Student: One serine stands out in this site, just where a loop turns into a helix. The target is an anti-sigma factor antagonist from Planctomycetia: MSSYQHFEVSESGDVSIVNFKSDRIMEADMIDELGGELIQLADTDTSKVLLDFSNIAFLSSAALSRLIVMHKHCLANTVSLKLSGMTSDIEKVFTVTRLNTLFDIHAEQAGALASF

The starting design is a 94-residue minibinder: DEEQEEFVAKIKKKIKKFEAGVDKFEELVDDGEDEEELEKIYEELIKKANDIEKAIFKYVKDNKGVDIESIIEVQKELFEALGELFLFFIIYIQ

Backbone model:
Amino acid sequence: MSSYQHFEVSESGDVSIVNFKSDRIMEADMIDELGGELIQLADTDTSKVLLDFSNIAFLSSAALSRLIVMHKHCLANTVSLKLSGMTSDIEKVFTVTRLNTLFDIHAEQAGALASF
Amino acid sequence: DEEQEEFVAKIKKKIKKFEAGVDKFEELVDDGEDEEELEKIYEELIKKANDIEKAIFKYVKDNKGVDIESIIEVQKELFEALGELFLFFIIYIQ
Repeated sequence: MSSYQHFEVSESGDVSIVNFKSDRIMEADMIDELGGELIQLADTDTSKVLLDFSNIAFLSSAALSRLIVMHKHCLANTVSLKLSGMTSDIEKVFTVTRLNTLFDIHAEQAGALASF
Repeated sequence: DEEQEEFVAKIKKKIKKFEAGVDKFEELVDDGEDEEELEKIYEELIKKANDIEKAIFKYVKDNKGVDIESIIEVQKELFEALGELFLFFIIYIQ
């Protein structure tokens, strides 16, 4: 069984749902470990991953950079990646950085799950 | 107050230097610069952005009565520049 330090994984059908344990992704060590764990998940035999941001109050520049790396990795491994549950503050971060054009972002988890 | 105005001016100066670094990164991508050099420059720029974020966070934490509107504006300036960096990085890794 996969055990992750910085998030929990649950299943909805064939979708792996990532729920972050921390509300702030700021610390360098945490970001490096979290980034590695996301890549590890994408390297399993999962083909559908949903990142749920409902617990996230803050994302640093380094965290955003790791999400871009995960996106590239998912594309290379034919893993469908979707994001959901962002607060309005987090949505603004993605809009201002234009990352909303890169990621498939859904307002709610149910909508994201239905769209796979 | 005058101390916050000085802090904001200092941060804006750092953001301007970061923006110049992003402009240089774009130029190097367009010129076909070496992959290892581009990755090194990208990581250095990410570190600079993170250092600016930490400085803003520390200032707000350490000081009472901060003019939040001014702080939000400089954060937005930083994230706009960061978005440009991400755009060129994404183009490069395609």

How do they meet?

Tutor: The binder's second helix lies by the target's Ser61, Ala62 and Ser65, and its third covers a greasy patch including Leu64, Ile68 and Leu99. All structures and outcomes here are model predictions, and experiments might disagree.

Student: What does p.Phe57Val + p.Gly83Leu do to the binder?

Tutor: It is predicted to destabilize the complex severely, leaving no reliable placement. Phe57 originally rests on the target's Met26, and Gly83 grazes its Thr97. Leucine may crowd that gap, but the two effects can't be separated.

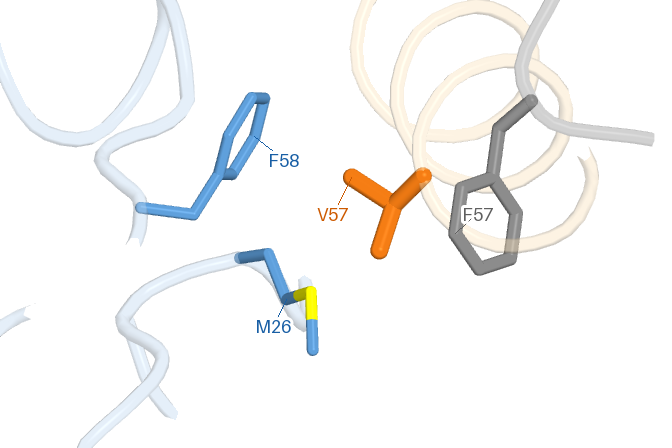
p.Phe57Val near Met26 and Phe58, with the old side chain gray, the new one orange and target residues blue. These views use one predicted model apiece and draw its polar contacts as dashes; the text follows the consensus of the predictions, so the two can differ.

Student: And p.Phe89Asp?

Tutor: That is expected to hurt. A ring lying against the target's Ile68 gives way to a salt bridge with its Lys72, and binder Tyr42 loses its hydrogen bond to Ser65. The charge pair apparently can't repay those losses.

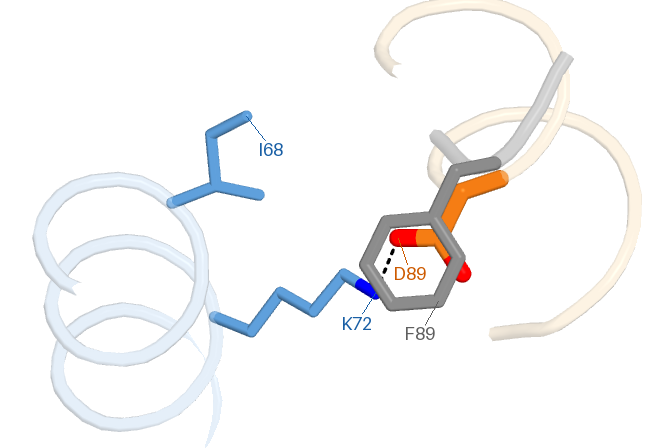
p.Phe89Asp with the target's Ile68 and Lys72.

Student: What about p.Phe79Tyr?

Tutor: It is predicted to improve binding, and becomes the working design. Either ring covers the target's Val96 and Thr97, while binder Ile93 gains a backbone hydrogen bond to Lys72. The contacts show no direct role for the added hydroxyl.

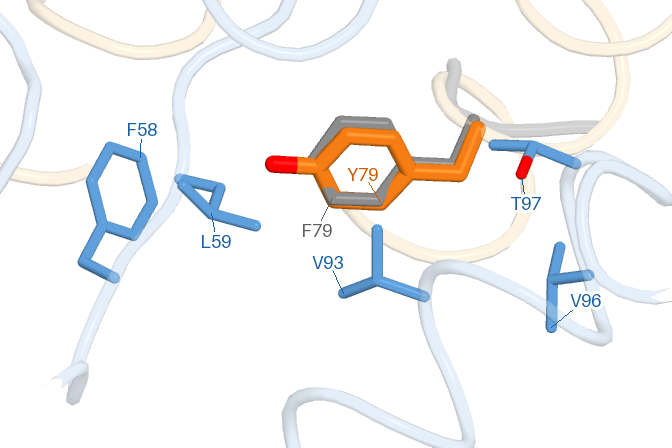
p.Phe79Tyr near the target's Val93, Val96 and Thr97.

Student: How does p.Asn50Ser + p.Leu82Pro fare?

Tutor: It is expected to be a far weaker binder, with no dependable docking. Both original residues meet the target's Ser61, Asn50 through a backbone hydrogen bond and Leu82 through packing. Proline probably disrupts the third helix, though serine could share the blame.

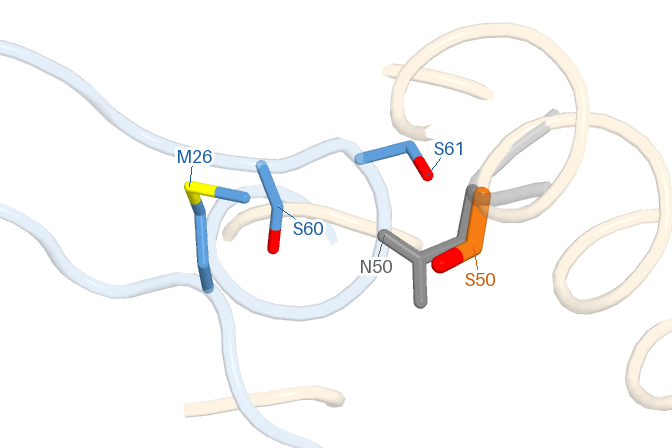
p.Asn50Ser, overlaid on the earlier design's pose, near the target's Met26, Ser60 and Ser61.

Student: Suppose we take p.Leu82Glu + p.Phe86Tyr?

Tutor: Binding is predicted to be badly impaired. Both new residues hydrogen-bond to the target's Ser61, but the ring at 86 no longer presses on Ser65 or Thr97, and binder Ile46 leaves Ala62. Burying polar groups may cost more than the bonds return.

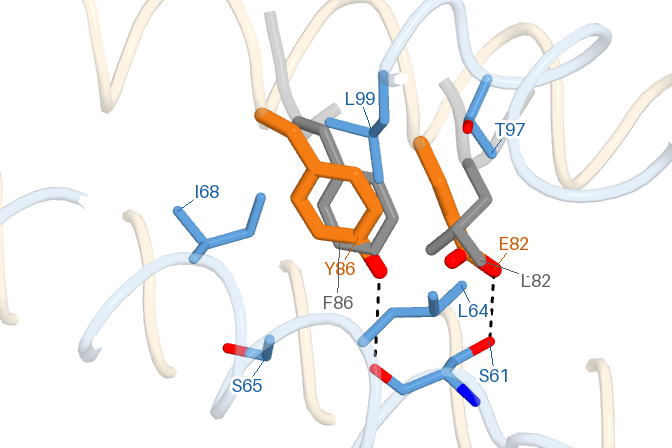
p.Leu82Glu + p.Phe86Tyr among the target's Ser61, Leu64, Ile68 and Leu99.

Student: What happens with p.Tyr42Gln?

Tutor: It is expected to hurt greatly. Tyrosine both leans on and hydrogen-bonds to the target's Ser65, whereas glutamine makes no lasting contact. The ring's reach and rigidity seem to matter.

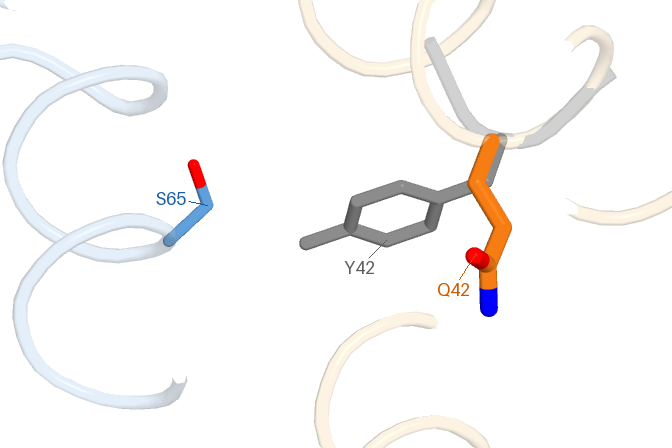
p.Tyr42Gln beside the target's Ser65.

Student: And p.Glu53Lys?

Tutor: The complex is predicted to be sharply destabilized, with no credible arrangement left. Glutamate hydrogen-bonds to the backbone and side chain of the target's Ser61. A helix's first turn exposes backbone NH groups and a partial positive charge, which likely welcome a carboxylate and reject lysine.

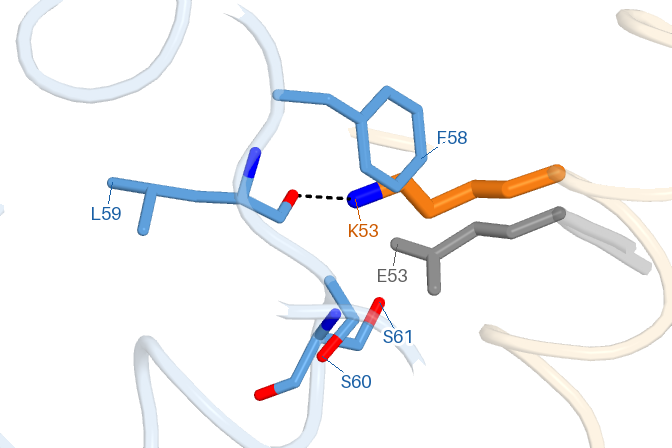
p.Glu53Lys near the target's Phe58, Ser60 and Ser61.

Student: What comes of p.Asn50Asp + p.Ile72Asp?

Tutor: The pair is predicted to stabilize the complex, and joins the working design. Asp50 keeps a backbone hydrogen bond with the target's Ser61, and adds a side-chain bond and packing there. Binder position 72 has no persistent target contact either way. A second carboxylate at the helix start is a plausible explanation, but neither substitution appears alone.

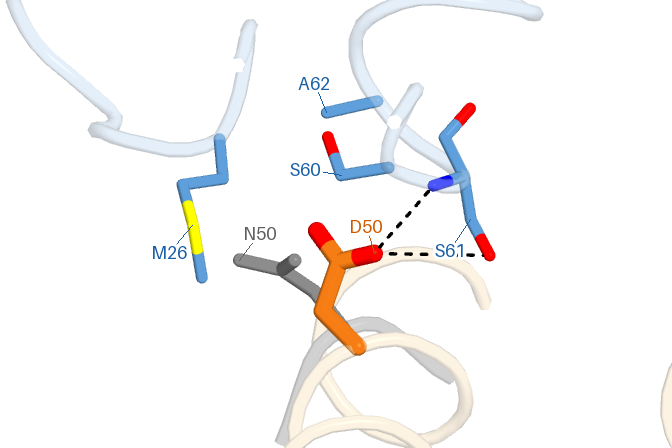
p.Asn50Asp near the target's Ser60, Ser61 and Ala62.

Student: How about p.Glu43Pro + p.Ala49Tyr?

Tutor: That is expected to be a much weaker binder. Glu43's salt bridge to the target's Arg66 disappears. Tyr49 presses on Ser61, which alanine only brushes, and binder Glu53 loses its hydrogen bonds there. Crowding, a proline-distorted helix or both could be responsible.

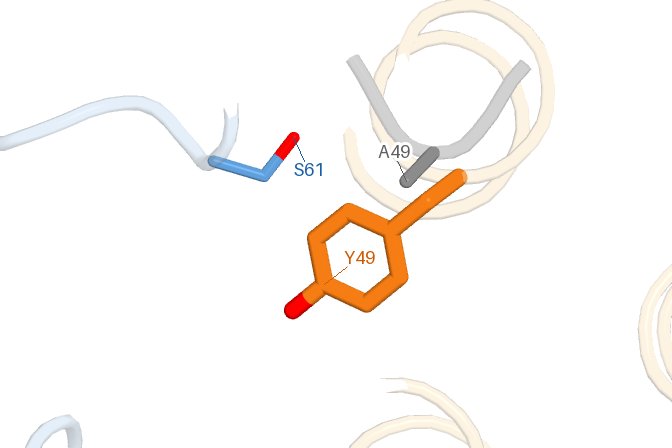
p.Ala49Tyr beside the target's Ser61.

Student: And p.Lys54Tyr + p.Leu78Phe?

Tutor: Together they are expected to help, so the working design takes both. Tyr54 settles against the target's Met26, which lysine scarcely reaches, and Phe78 makes a faint new contact with Ser61. Asp50 gives up its side-chain bond to that serine. Aromatic rings suit methionine, though the credit can't be divided.

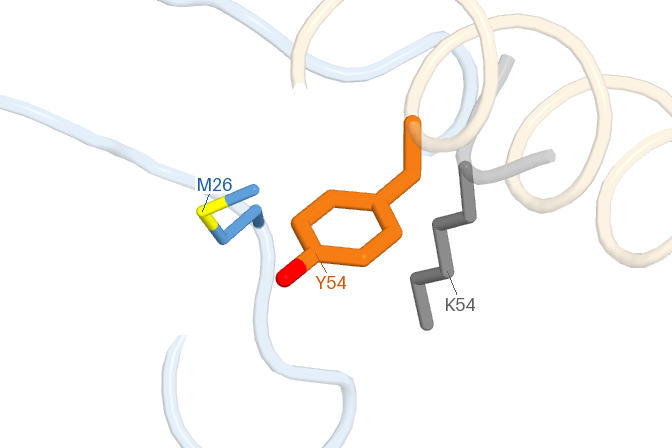
p.Lys54Tyr beside the target's Met26.

Student: What does p.Phe57Asn do?

Tutor: Predicted binding hardly changes, so Phe57 stays. By now its ring lies against the target's Arg24 and Phe58, while asparagine only skims Phe58. That packing looks dispensable here.

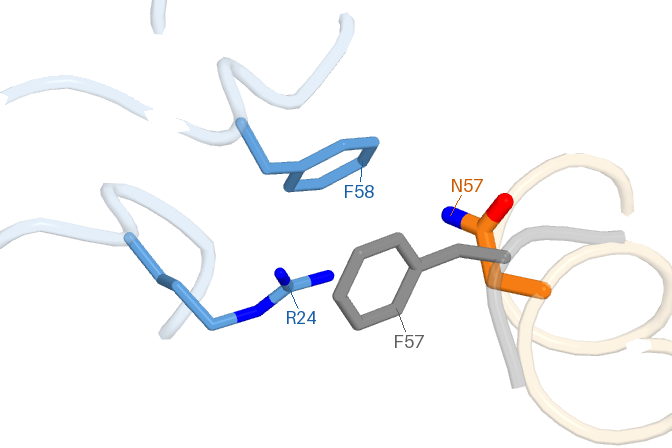
p.Phe57Asn with the target's Arg24 and Phe58.

Student: What of p.Glu43Asp + p.Glu53Asp?

Tutor: It is expected to bind about equally well, and isn't kept. Asp53 preserves both hydrogen bonds to the target's Ser61, suggesting the carboxylate matters more than its length. Position 43 loses only a marginal contact with the target's Arg66.

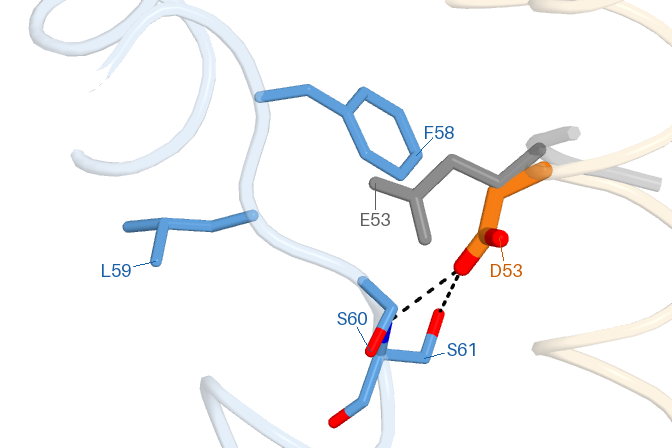
p.Glu53Asp near the target's Phe58, Ser60 and Ser61.

Student: And p.Phe86Val?

Tutor: This is predicted to impair binding heavily. Phenylalanine spans the target's Leu64, Ser65, Ile68 and Leu99, but valine reaches only the last two, and binder Phe89 and Ile93 lose packing too. Valine is probably too small to fill the patch.

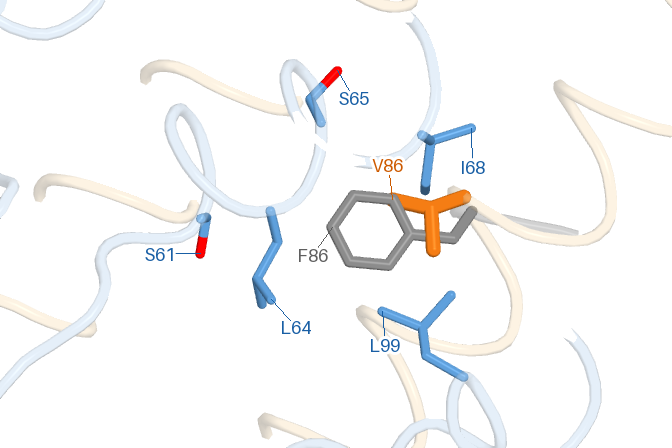
p.Phe86Val among the target's Leu64, Ser65, Ile68 and Leu99.

Student: How does p.Ile46Ala turn out?

Tutor: A large destabilization of the complex is predicted. Isoleucine sits against the target's Ser61 and Ala62, while alanine just grazes Ser61. Binder Asp50 regains a hydrogen bond, but that apparently can't replace the missing bulk.

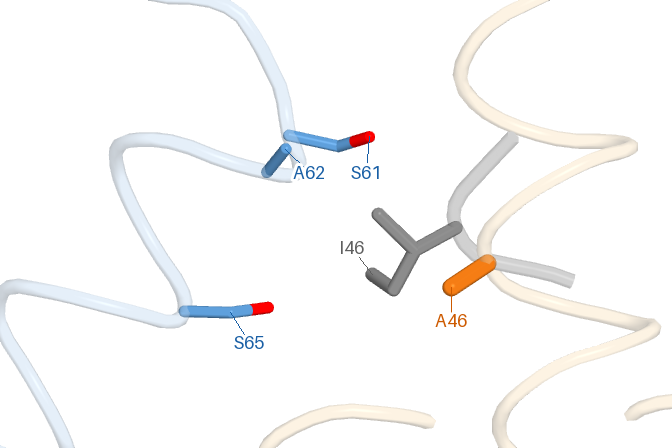
p.Ile46Ala near the target's Ser61, Ala62 and Ser65.

Student: What about p.Asp23Glu?

Tutor: It is expected neither to help nor to hurt, and Asp23 remains. This position in the first helix holds no contact with the target in either form.

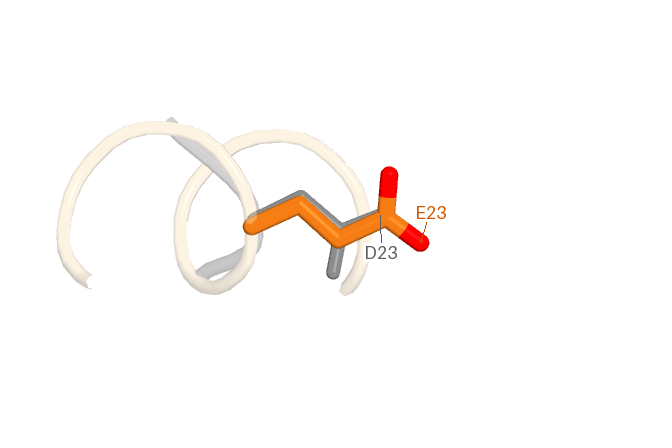
p.Asp23Glu, with no target residue close enough to draw.

Student: And p.Glu43Asp + p.Tyr54Phe?

Tutor: Binding is predicted to stay much the same, so neither is adopted. Phe54 still covers the target's Met26 and adds Phe58 and Ser60, while Asp43 again falls short of Arg66. The tyrosine's hydroxyl seems unnecessary.

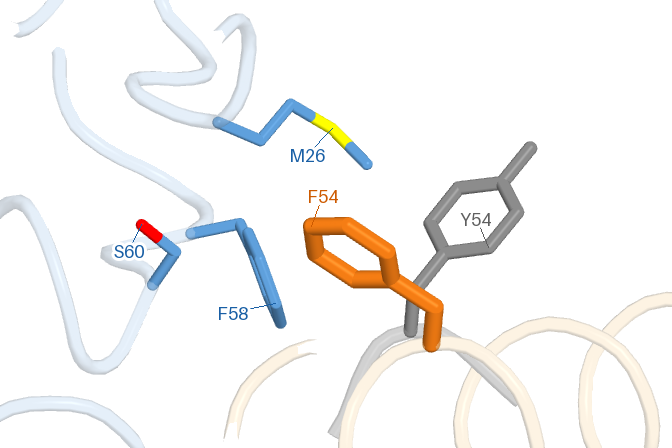
p.Tyr54Phe with the target's Met26, Phe58 and Ser60.

Student: What does p.Lys76Thr do?

Tutor: No real change in binding is expected, and Lys76 stays. Lysine brushes the target's Val96, and threonine brushes both Val96 and Lys92, contacts probably too light to matter.

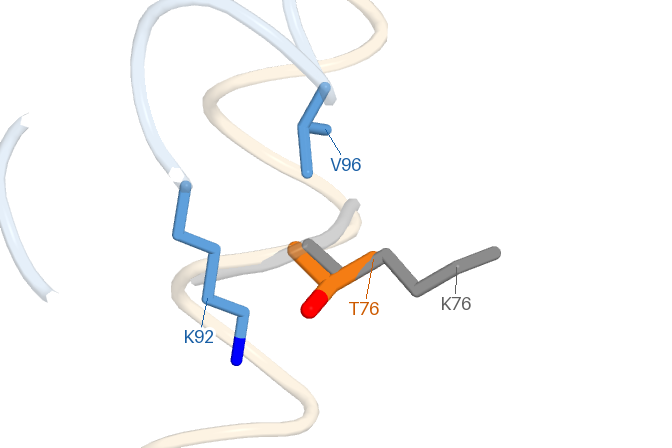
p.Lys76Thr near the target's Lys92 and Val96.

Student: Which design is best overall?

Tutor: The one carrying p.Asn50Asp + p.Lys54Tyr + p.Ile72Asp + p.Leu78Phe + p.Phe79Tyr, expected to be a far stronger binder than the start: DEEQEEFVAKIKKKIKKFEAGVDKFEELVDDGEDEEELEKIYEELIKKADDIEYAIFKYVKDNKGVDIESIDEVQKEFYEALGELFLFFIIYIQ

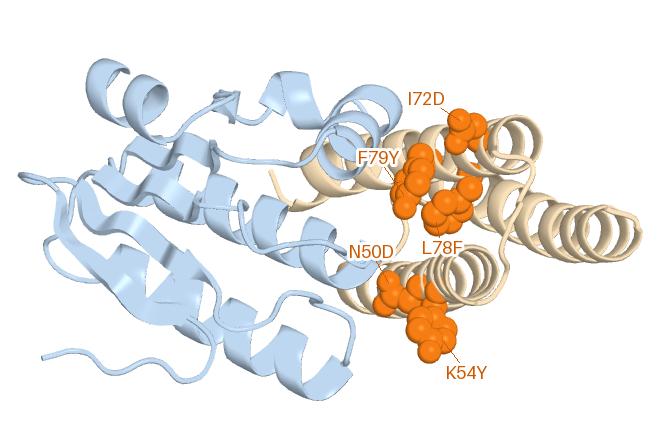
The final complex, with the target pale blue, the binder pale orange and side chains that differ from the start as orange spheres.

Student: So what does this target want?

Tutor: The predictions favor carboxylates where the target's helix begins at Ser61: glutamate or aspartate at binder position 53, and probably aspartate at 50. Alongside, they favor a bulky nonpolar residue at 46 and tyrosine at 42 to engage Ser65. On the greasy patch they favor phenylalanine at 86 and 89, with tyrosine at 79 over the target's Val96 and Thr97. Either aromatic ring at 54 suits the target's Met26, while binder positions 23, 43, 57 and 76 look more forgiving.

They argue against positive charge at 53, shrinking 46 or 86, and trading nonpolar packing for polar bonds. With less certainty, because the evidence comes from paired substitutions, they also disfavor prolines in the contacting helices and bulky residues at 49 or 83.